Researcher: The target is a type II toxin-antitoxin system PemK/MazF family toxin from Acidithiobacillus, and the binder is a 63-residue minibinder.
Target sequence: MDTQISAGDIVKVPFPTDDGRTLPHYGVVVLVESTFGGEVVTVTYGSSKKVSISGHLAHEMVLWEKEDLEAAGLSQPTRFDFKVTARFRPEECAQIGGLRLDDPVTMGKLRRALGAVHGF
Starting binder sequence: MTNLERLRALFEEAKRSGKNAIYVALFYAEQVLAKLRRRGGPEEDIREVERIIEELRELKRRR

Here is the predicted structure of the unmutated complex.
């Protein structure tokens, strides 16, 4: 029960590729929906490749500072693309950490990315 | 899925978990409320979102 996946968590998920296979990627949980068939978790695509603190897109969030990476369970700077998502069952998500959303800088990054995706 | 529907799901999640979901739900609630007020309704949706904000603020205070 108690390792409940929730929005703001960092998870490792089997992210789908175009060829029908999956590759493990880190992602931010953006929504958990309860259905009669169980929970469905929406997760962003994350990558440690091509990470730029100043050059990332409006719908991307970059974690770079040691404190943010430690909270997230990450060992390297990582970008999350909030326009690229997939849906998973909770048992497919390995929770490794979370965002520091009580930190205004981190919350600001999330607000920017979600605003870009949803037109806020 | 509408942003109001997302807010409802996030609110249930925030009540259940009491973690980061509170912050995410509050952000959506503020945006949804601002849009509803600009449009002038529906009034029942405005009241729902105002109630959600009150409850989320209480949850955040208890952390």
How does this starting design sit?

Modeller: Two binder helices lie on the target. On the first, Leu10 and Arg6 rest on target Leu31, Glu13 hydrogen-bonds through its side chain to the backbone of target Ala7 and Val32, and Arg16 pairs with target Glu39. On the second, Asn20 hydrogen-bonds to the backbone of target Gly8 and Leu99, Tyr23 covers target Leu101, and Phe27, Tyr28 and Gln31 gather around target Phe120. Glu30 forms a salt bridge with target Arg111. All of this is computed, not measured: the poses come from structure prediction, and each swap's effect is inferred from how well the model rates the interface.

Researcher: Take methionine 1 to tyrosine, arginine 16 to lysine and valine 24 to serine. How do they rate as modifications to binding?

Modeller: Harmful, most likely, and by a large margin, so the starting design remains the best design so far. There, Met1 packs against target Leu31 and Glu33, Arg16 bonds to target Gln4 and Glu39, and Val24 lies on target Ala7. The new interface isn't predicted confidently enough to read contacts. Polar serine probably suits the greasy spot at 24 poorly, but the three swaps can't be separated.

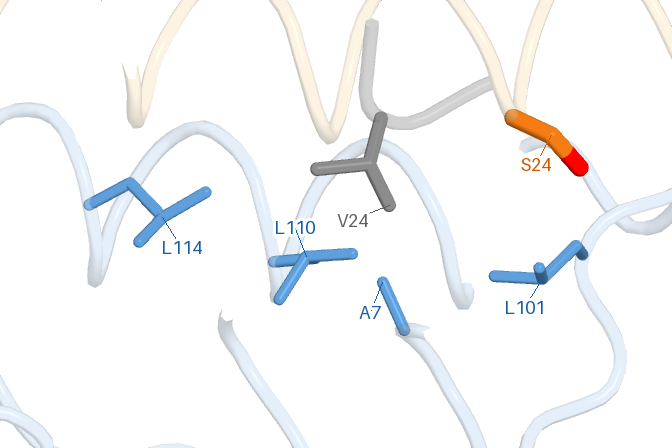
Valine 24 to serine, with the old side chain gray, the new one orange and target residues Ala7, Leu101, Leu110 and Leu114 blue. The close-ups each come from a single predicted structure, whose polar contacts are dashed; the text counts only contacts that most of the models share.

Researcher: How would binding shift if the best design so far took on leucine 10 to methionine, glutamate 13 to methionine and valine 24 to leucine?

Modeller: It would likely weaken, and greatly; the swaps are dropped. Met10 still packs on target Leu31, and Leu24 trades target Ala7 for Leu110 and Leu114. Met13 touches target Ala7, Leu31 and Val32, but the hydrogen bonds Glu13 made to the backbone there are gone, which methionine cannot replace. That may be part of the cost. Met1 also loses its contacts, and Asn20 its bond to target Gly8.

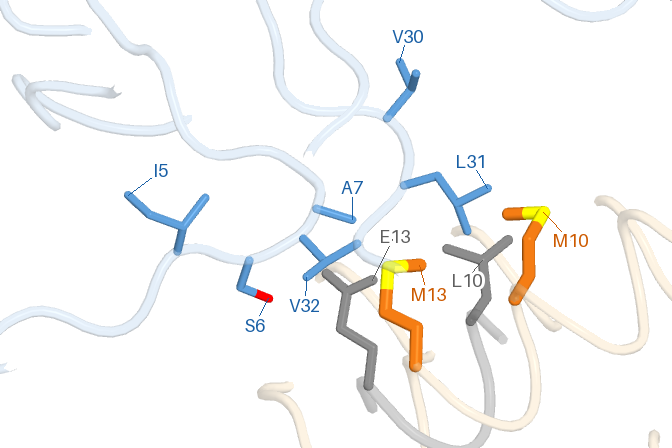
Leucine 10 to methionine and glutamate 13 to methionine, near target Ile5, Ser6, Ala7, Val30, Leu31 and Val32.

Researcher: Is leucine 10 to phenylalanine, with alanine 21 to methionine, likely to make the binder stickier?

Modeller: No, likely much less sticky, so neither swap is kept. Leu10 packs on target Leu31, and Ala21, early in the second helix, sits just within reach of target Ala7. With both swaps the model no longer settles on a clear interface. Both new side chains are larger, so crowding is a plausible cause, though the prediction can't confirm it.

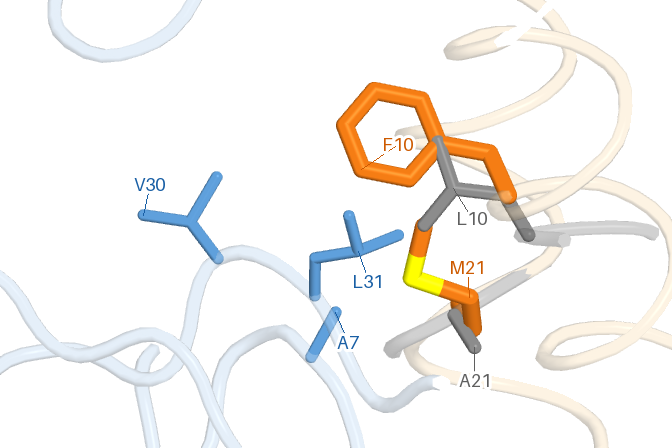
Leucine 10 to phenylalanine and alanine 21 to methionine, near target Ala7, Val30 and Leu31.

Researcher: Rate leucine 10 to glutamate, glutamate 30 to serine and glutamine 31 to methionine together.

Modeller: Harmful, most likely, again by a wide margin, and the best design so far is unchanged. Before the swaps, Leu10 meets target Leu31, Glu30 pairs with target Arg111, and Gln31 lies on target Phe120. Afterward no contact can be read with confidence. The set puts a charge against a greasy leucine and removes a charge that faces an arginine; either could hurt.

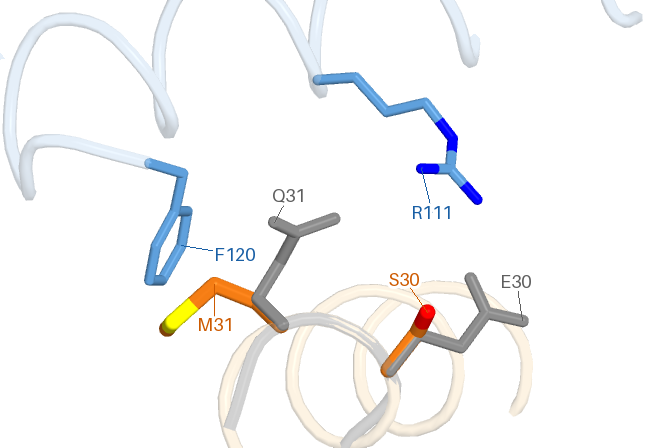
Glutamate 30 to serine and glutamine 31 to methionine, laid onto the earlier design's pose beside target Arg111 and Phe120.

Researcher: What would leucine 10 to threonine and arginine 16 to lysine do to binding?

Modeller: It would likely weaken, plainly though less drastically; the pair is set aside. Thr10 only grazes target Leu31. Lys16 keeps the salt bridge to target Glu39 but loses Arg16's packing and hydrogen bond with target Gln4. Glu13 also loses its bond to the backbone of Val32, and Tyr28 its bond to His118. Threonine's smaller greasy surface may explain some of this.

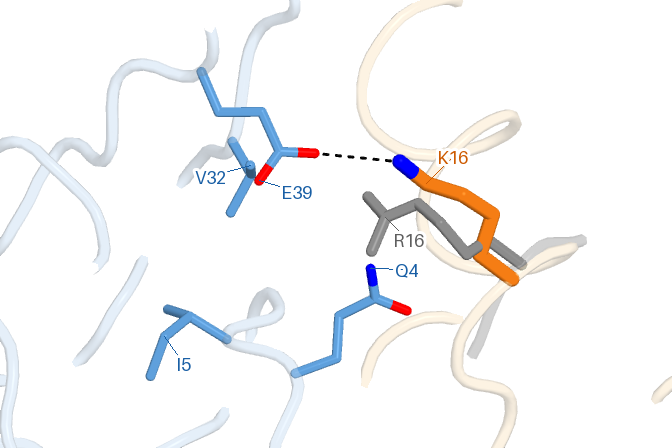
Arginine 16 to lysine, near target Gln4, Ile5, Val32 and Glu39.

Researcher: Would tyrosine 23 to glycine and glutamine 31 to tyrosine make the best design so far stickier?

Modeller: No, likely far less sticky, and it goes no further. Tyr23 covers target Leu101 and Asp102 from the second helix, while Gln31 sits on target Phe120 further along. The new interface is too uncertain to describe. Glycine has no side chain to cover Leu101, a likely loss, but the tyrosine at 31 could share the blame.

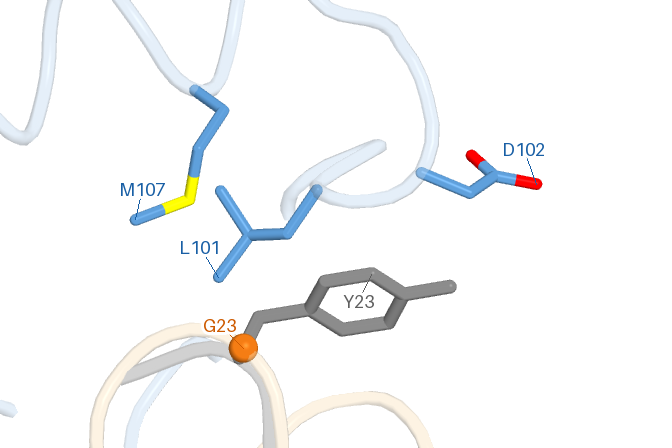
Tyrosine 23 to glycine, laid onto the earlier design's pose beside target Leu101, Asp102 and Met107.

Researcher: Next, glycine 18 to lysine, in the loop between the helices, and valine 24 to isoleucine. How do these rate?

Modeller: Beneficial, most likely, and clearly so; both are carried forward in a new best design so far. Gly18 touches nothing steadily, whereas Lys18 forms a salt bridge with target Asp9. Ile24 keeps target Ala7 and adds Leu101 and Leu110. Opposite charge at one site and a larger greasy side chain at the other both fit the gain, though their shares are unknown. Some contacts of Met1, Glu13 and Arg16 drop away.

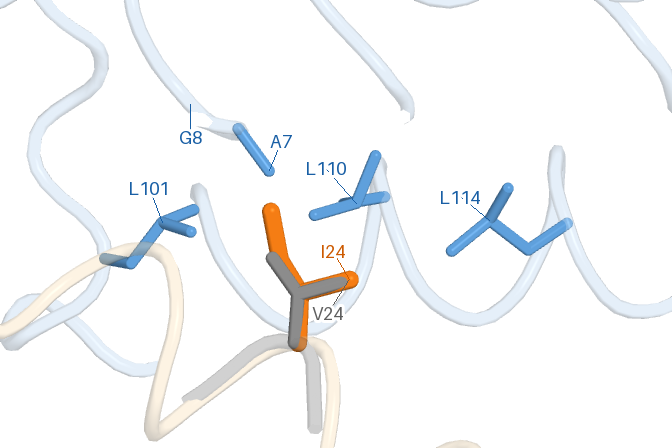
Valine 24 to isoleucine, near target Ala7, Gly8, Leu101, Leu110 and Leu114.

Researcher: From there, how would binding shift with lysine 18 back to glycine, asparagine 20 to methionine and glutamine 31 to glutamate?

Modeller: It would likely weaken by a large margin, so Lys18, Asn20 and Gln31 stay. Gly18 gives up the salt bridge to target Asp9. Met20 still packs on target Leu101 but loses Asn20's hydrogen bonds to the backbone of Gly8 and Leu99. Glu31 remains on target Phe120. The lost polar contacts are the likeliest reason, without saying which matters most.

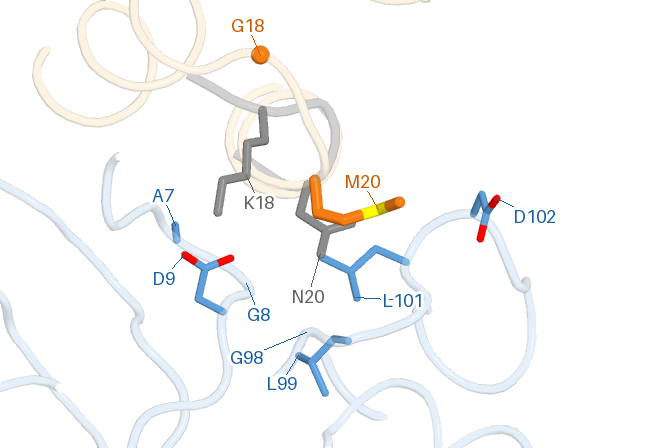
Lysine 18 to glycine and asparagine 20 to methionine, near target Ala7, Gly8, Asp9, Gly98, Leu99, Leu101 and Asp102.

Researcher: Is the best design so far likely to get stickier with glutamate 13 to aspartate and phenylalanine 27 to aspartate?

Modeller: Yes, likely stickier, by a clear step, and both swaps are kept. Asp13 still bonds to the backbone of target Ala7 and packs on Ser6 and Val32, though the bond to Val32 goes. Asp27 gives up Phe27's contacts with target Leu114 and Phe120 but gains a salt bridge with Arg111. That charge pairing may help, yet the swaps aren't separated. Arg16 also regains its salt bridge to target Glu39.

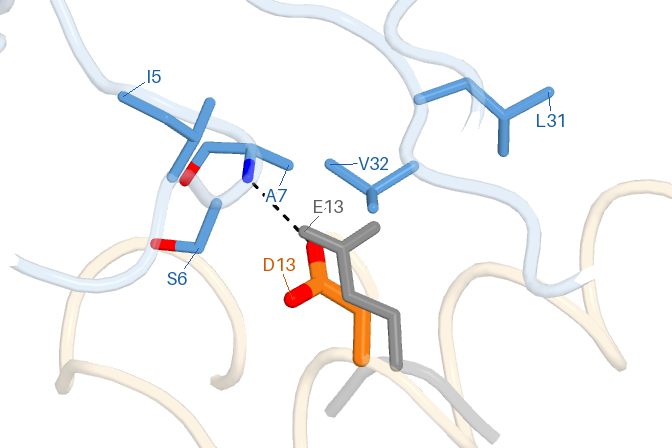
Glutamate 13 to aspartate, near target Ile5, Ser6, Ala7, Leu31 and Val32.

Researcher: Rate alanine 9 to proline, lysine 18 to arginine and isoleucine 24 to tyrosine.

Modeller: Neutral, most likely, so the best design so far stands. Pro9, in the first helix, packs on target Leu31 and Glu33, which Ala9 only grazes. Tyr24 spreads over more of the target and bonds to the backbone of Val30. Arg18, however, loses Lys18's salt bridge to Asp9 and its hydrogen bonds to Gln95 and the backbone of Gln4. Gains and losses may simply offset.

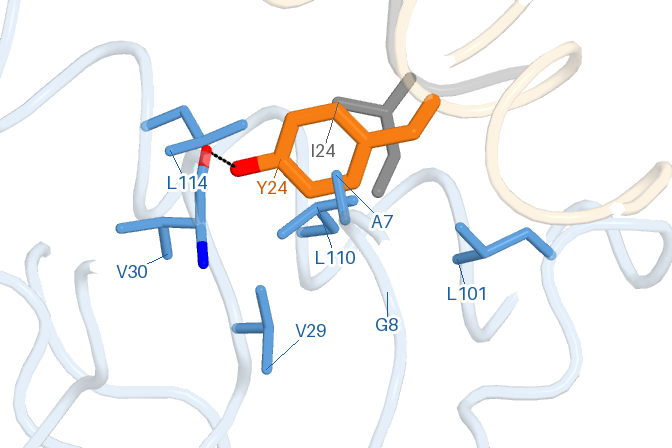
Isoleucine 24 to tyrosine, near target Ala7, Gly8, Val29, Val30, Leu101, Leu110 and Leu114.

Researcher: And if it took on aspartate 27 to tryptophan with glutamine 31 to methionine?

Modeller: Binding would probably not shift, and the swaps are not adopted. Trp27 loses the salt bridge to target Arg111 but covers more surface, adding Leu114, Gly115 and Phe120. Met31 stays on Phe120, as Gln31 does. Asn3 loses its contacts with target His118 and Phe120. Broad aromatic packing may make up for the lost charge pair.

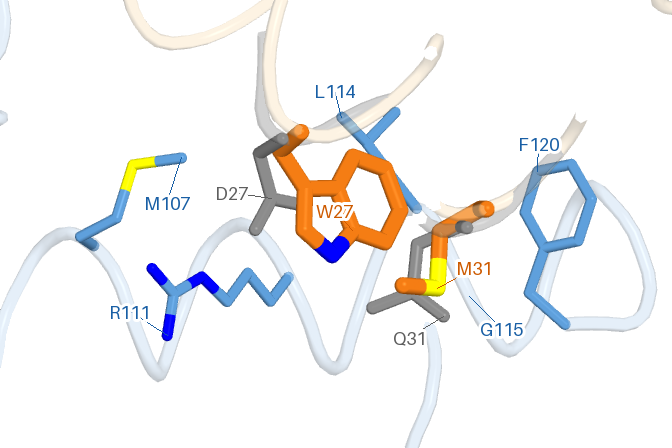
Aspartate 27 to tryptophan and glutamine 31 to methionine, near target Met107, Arg111, Leu114, Gly115 and Phe120.

Researcher: Is methionine 1 to phenylalanine, with serine 17 to tryptophan, likely to make it stickier?

Modeller: No, likely unchanged, so the best design so far keeps Met1 and Ser17. Phe1 packs on target Leu31 and Glu33 just as Met1 does, one greasy side chain standing in for another. Ser17, in the loop, only brushes target Gln4 and Ser6, and Trp17 finds no steady contact at all.

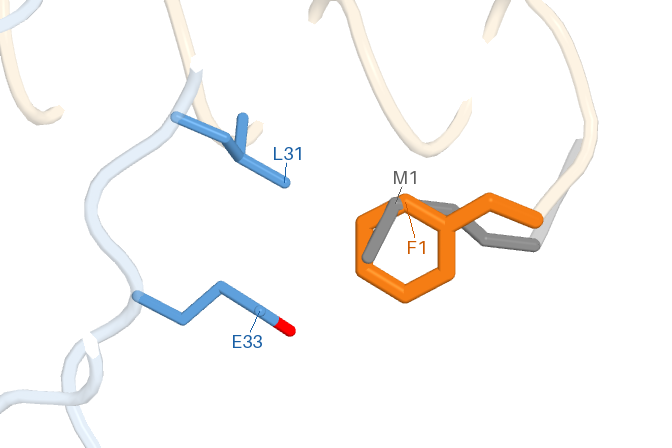
Methionine 1 to phenylalanine, near target Leu31 and Glu33.

Researcher: How do arginine 6 to leucine, lysine 18 to alanine and valine 32 to isoleucine rate?

Modeller: Harmful, most likely, and severely; none is retained. Leu6 keeps target Leu31 but loses His118. Ala18 loses the salt bridge to target Asp9 and the hydrogen bonds to Gln95 and the backbone of Gln4. Ile32 holds on to Phe120 as Val32 does. Losing two positive side chains is the likelier trouble, though the set doesn't prove it.

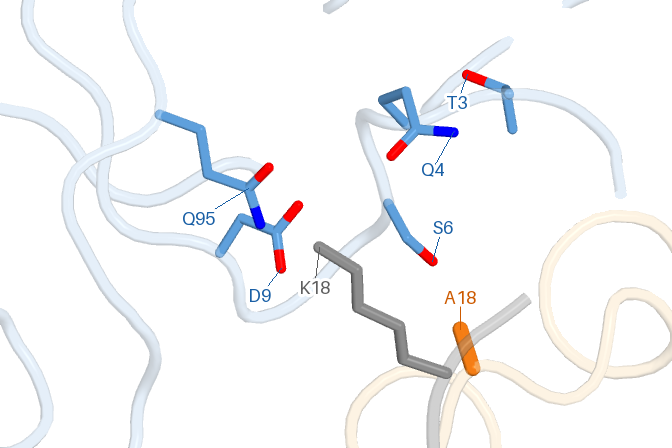
Lysine 18 to alanine, near target Thr3, Gln4, Ser6, Asp9 and Gln95.

Researcher: What would tyrosine 23 to leucine, tyrosine 28 to phenylalanine and arginine 63 to serine do?

Modeller: Binding would probably strengthen, clearly, and all three swaps join the best design so far. Leu23 keeps target Leu101 and lets go of Asp102. Phe28 packs on target His118 and Phe120 as Tyr28 does; the tyrosine's hydrogen bond to His118 was already gone, so its hydroxyl probably adds little. Position 63, at the tail, touches nothing either way. Asp13 and Arg16 gain hydrogen bonds, but the contacts don't show which swap brings the benefit.

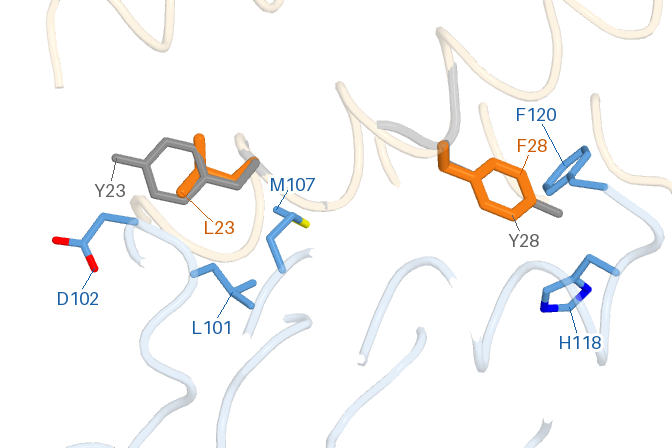
Tyrosine 23 to leucine and tyrosine 28 to phenylalanine, near target Leu101, Asp102, Met107, His118 and Phe120.

Researcher: Does aspartate 13 to threonine, with leucine 23 to valine, look stickier?

Modeller: No, likely unchanged, so Asp13 and Leu23 remain. Thr13 drops the contacts with target Ser6 and the bond to the backbone of Ala7, but bonds to the backbone of Val32 instead. Val23 still packs on target Leu101. Each replacement preserves the general character of its site, polar at 13 and greasy at 23, which may be why little changes.

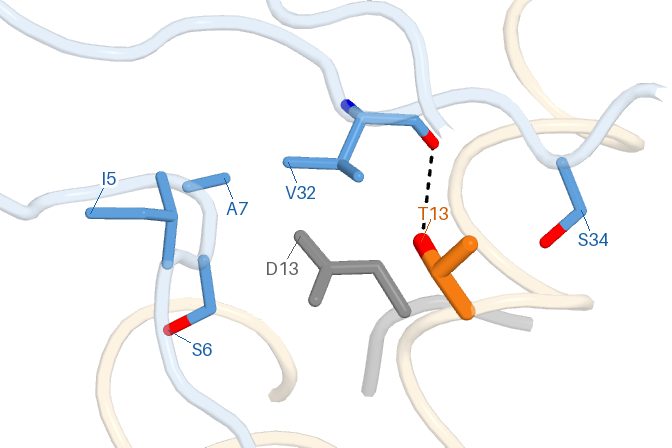
Aspartate 13 to threonine, near target Ile5, Ser6, Ala7, Val32 and Ser34.

Researcher: Rate asparagine 20 to tryptophan with phenylalanine 28 to threonine.

Modeller: Harmful, most likely, by a large margin, and the best design so far is untouched. Asn20 bonds to the backbone of target Gly8 and Leu99, and Phe28 packs on His118 and Phe120. With the swaps, the interface can't be placed reliably. Tryptophan is far bulkier than asparagine and threonine lacks an aromatic ring, so either could be at fault.

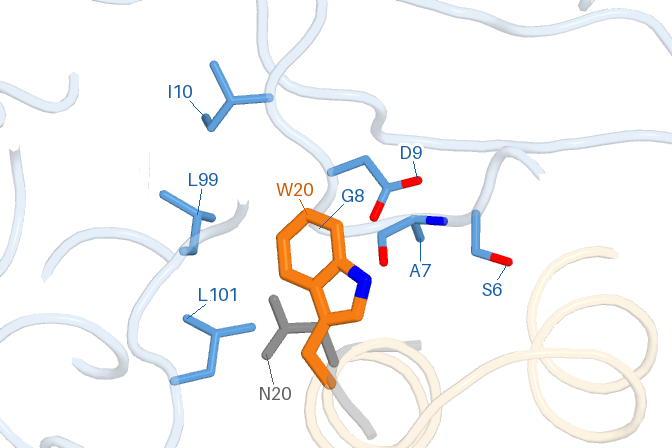
Asparagine 20 to tryptophan, laid onto the earlier design's pose beside target Ser6, Ala7, Gly8, Asp9, Ile10, Leu99 and Leu101.

Researcher: How would binding shift with arginine 6 to lysine and valine 32 to isoleucine?

Modeller: It would probably not shift, so neither is taken up. Lys6 still packs on target Leu31 and His118, and adds a hydrogen bond to His118. Ile32 stays on Phe120, while Lys35 loses its packing there. Lysine keeps arginine's positive charge, and isoleucine is as greasy as valine, which fits the flat result.

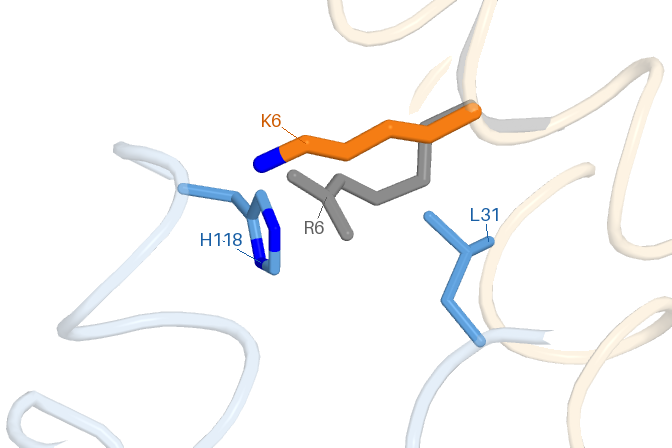
Arginine 6 to lysine, near target Leu31 and His118.

Researcher: Which design finishes as the overall best?

Modeller: The one carrying Asp13, Lys18, Leu23, Ile24, Asp27, Phe28 and Ser63. It is predicted to bind far better than the starting design, with a confident interface, though whether it really binds is unknown.
Final binder sequence: MTNLERLRALFEDAKRSKKNAILIALDFAEQVLAKLRRRGGPEEDIREVERIIEELRELKRRS

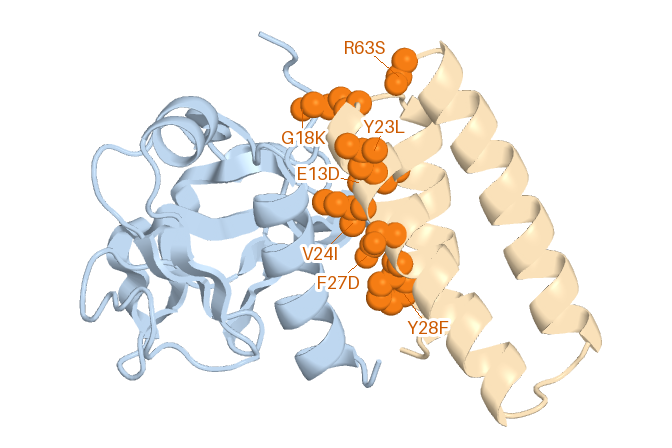
The whole final complex, with the target pale blue, the binder pale orange and the side chains that differ from the start shown as orange spheres.

Researcher: So what does this target want from a binder?

Modeller: Every design here combines swaps, so these are leanings. On the first helix, the predictions favor leucine at 10 against target Leu31; methionine, phenylalanine, glutamate and threonine there all come in losing sets. They favor a positive side chain at 6, and arginine at 16 for target Gln4 and Glu39. Position 13 suits a short polar side chain that reaches the target's backbone: aspartate is in the best design, threonine looks tolerable, and methionine appears only in a losing set.

In the loop, lysine at 18 suits target Asp9, while glycine and alanine are best avoided. On the second helix, asparagine at 20 looks worth keeping for its backbone hydrogen bonds. Position 23 wants a greasy side chain over target Leu101, with leucine and valine about equal, and 24 favors isoleucine, with tyrosine possibly tolerated. Aspartate at 27 pairs with target Arg111, though tryptophan may serve as well. Phenylalanine at 28 suits target His118 and Phe120, where threonine is a risk. The broad caution is against losing charge pairs or backbone hydrogen bonds, and against putting polar or charged groups on the target's greasy patches.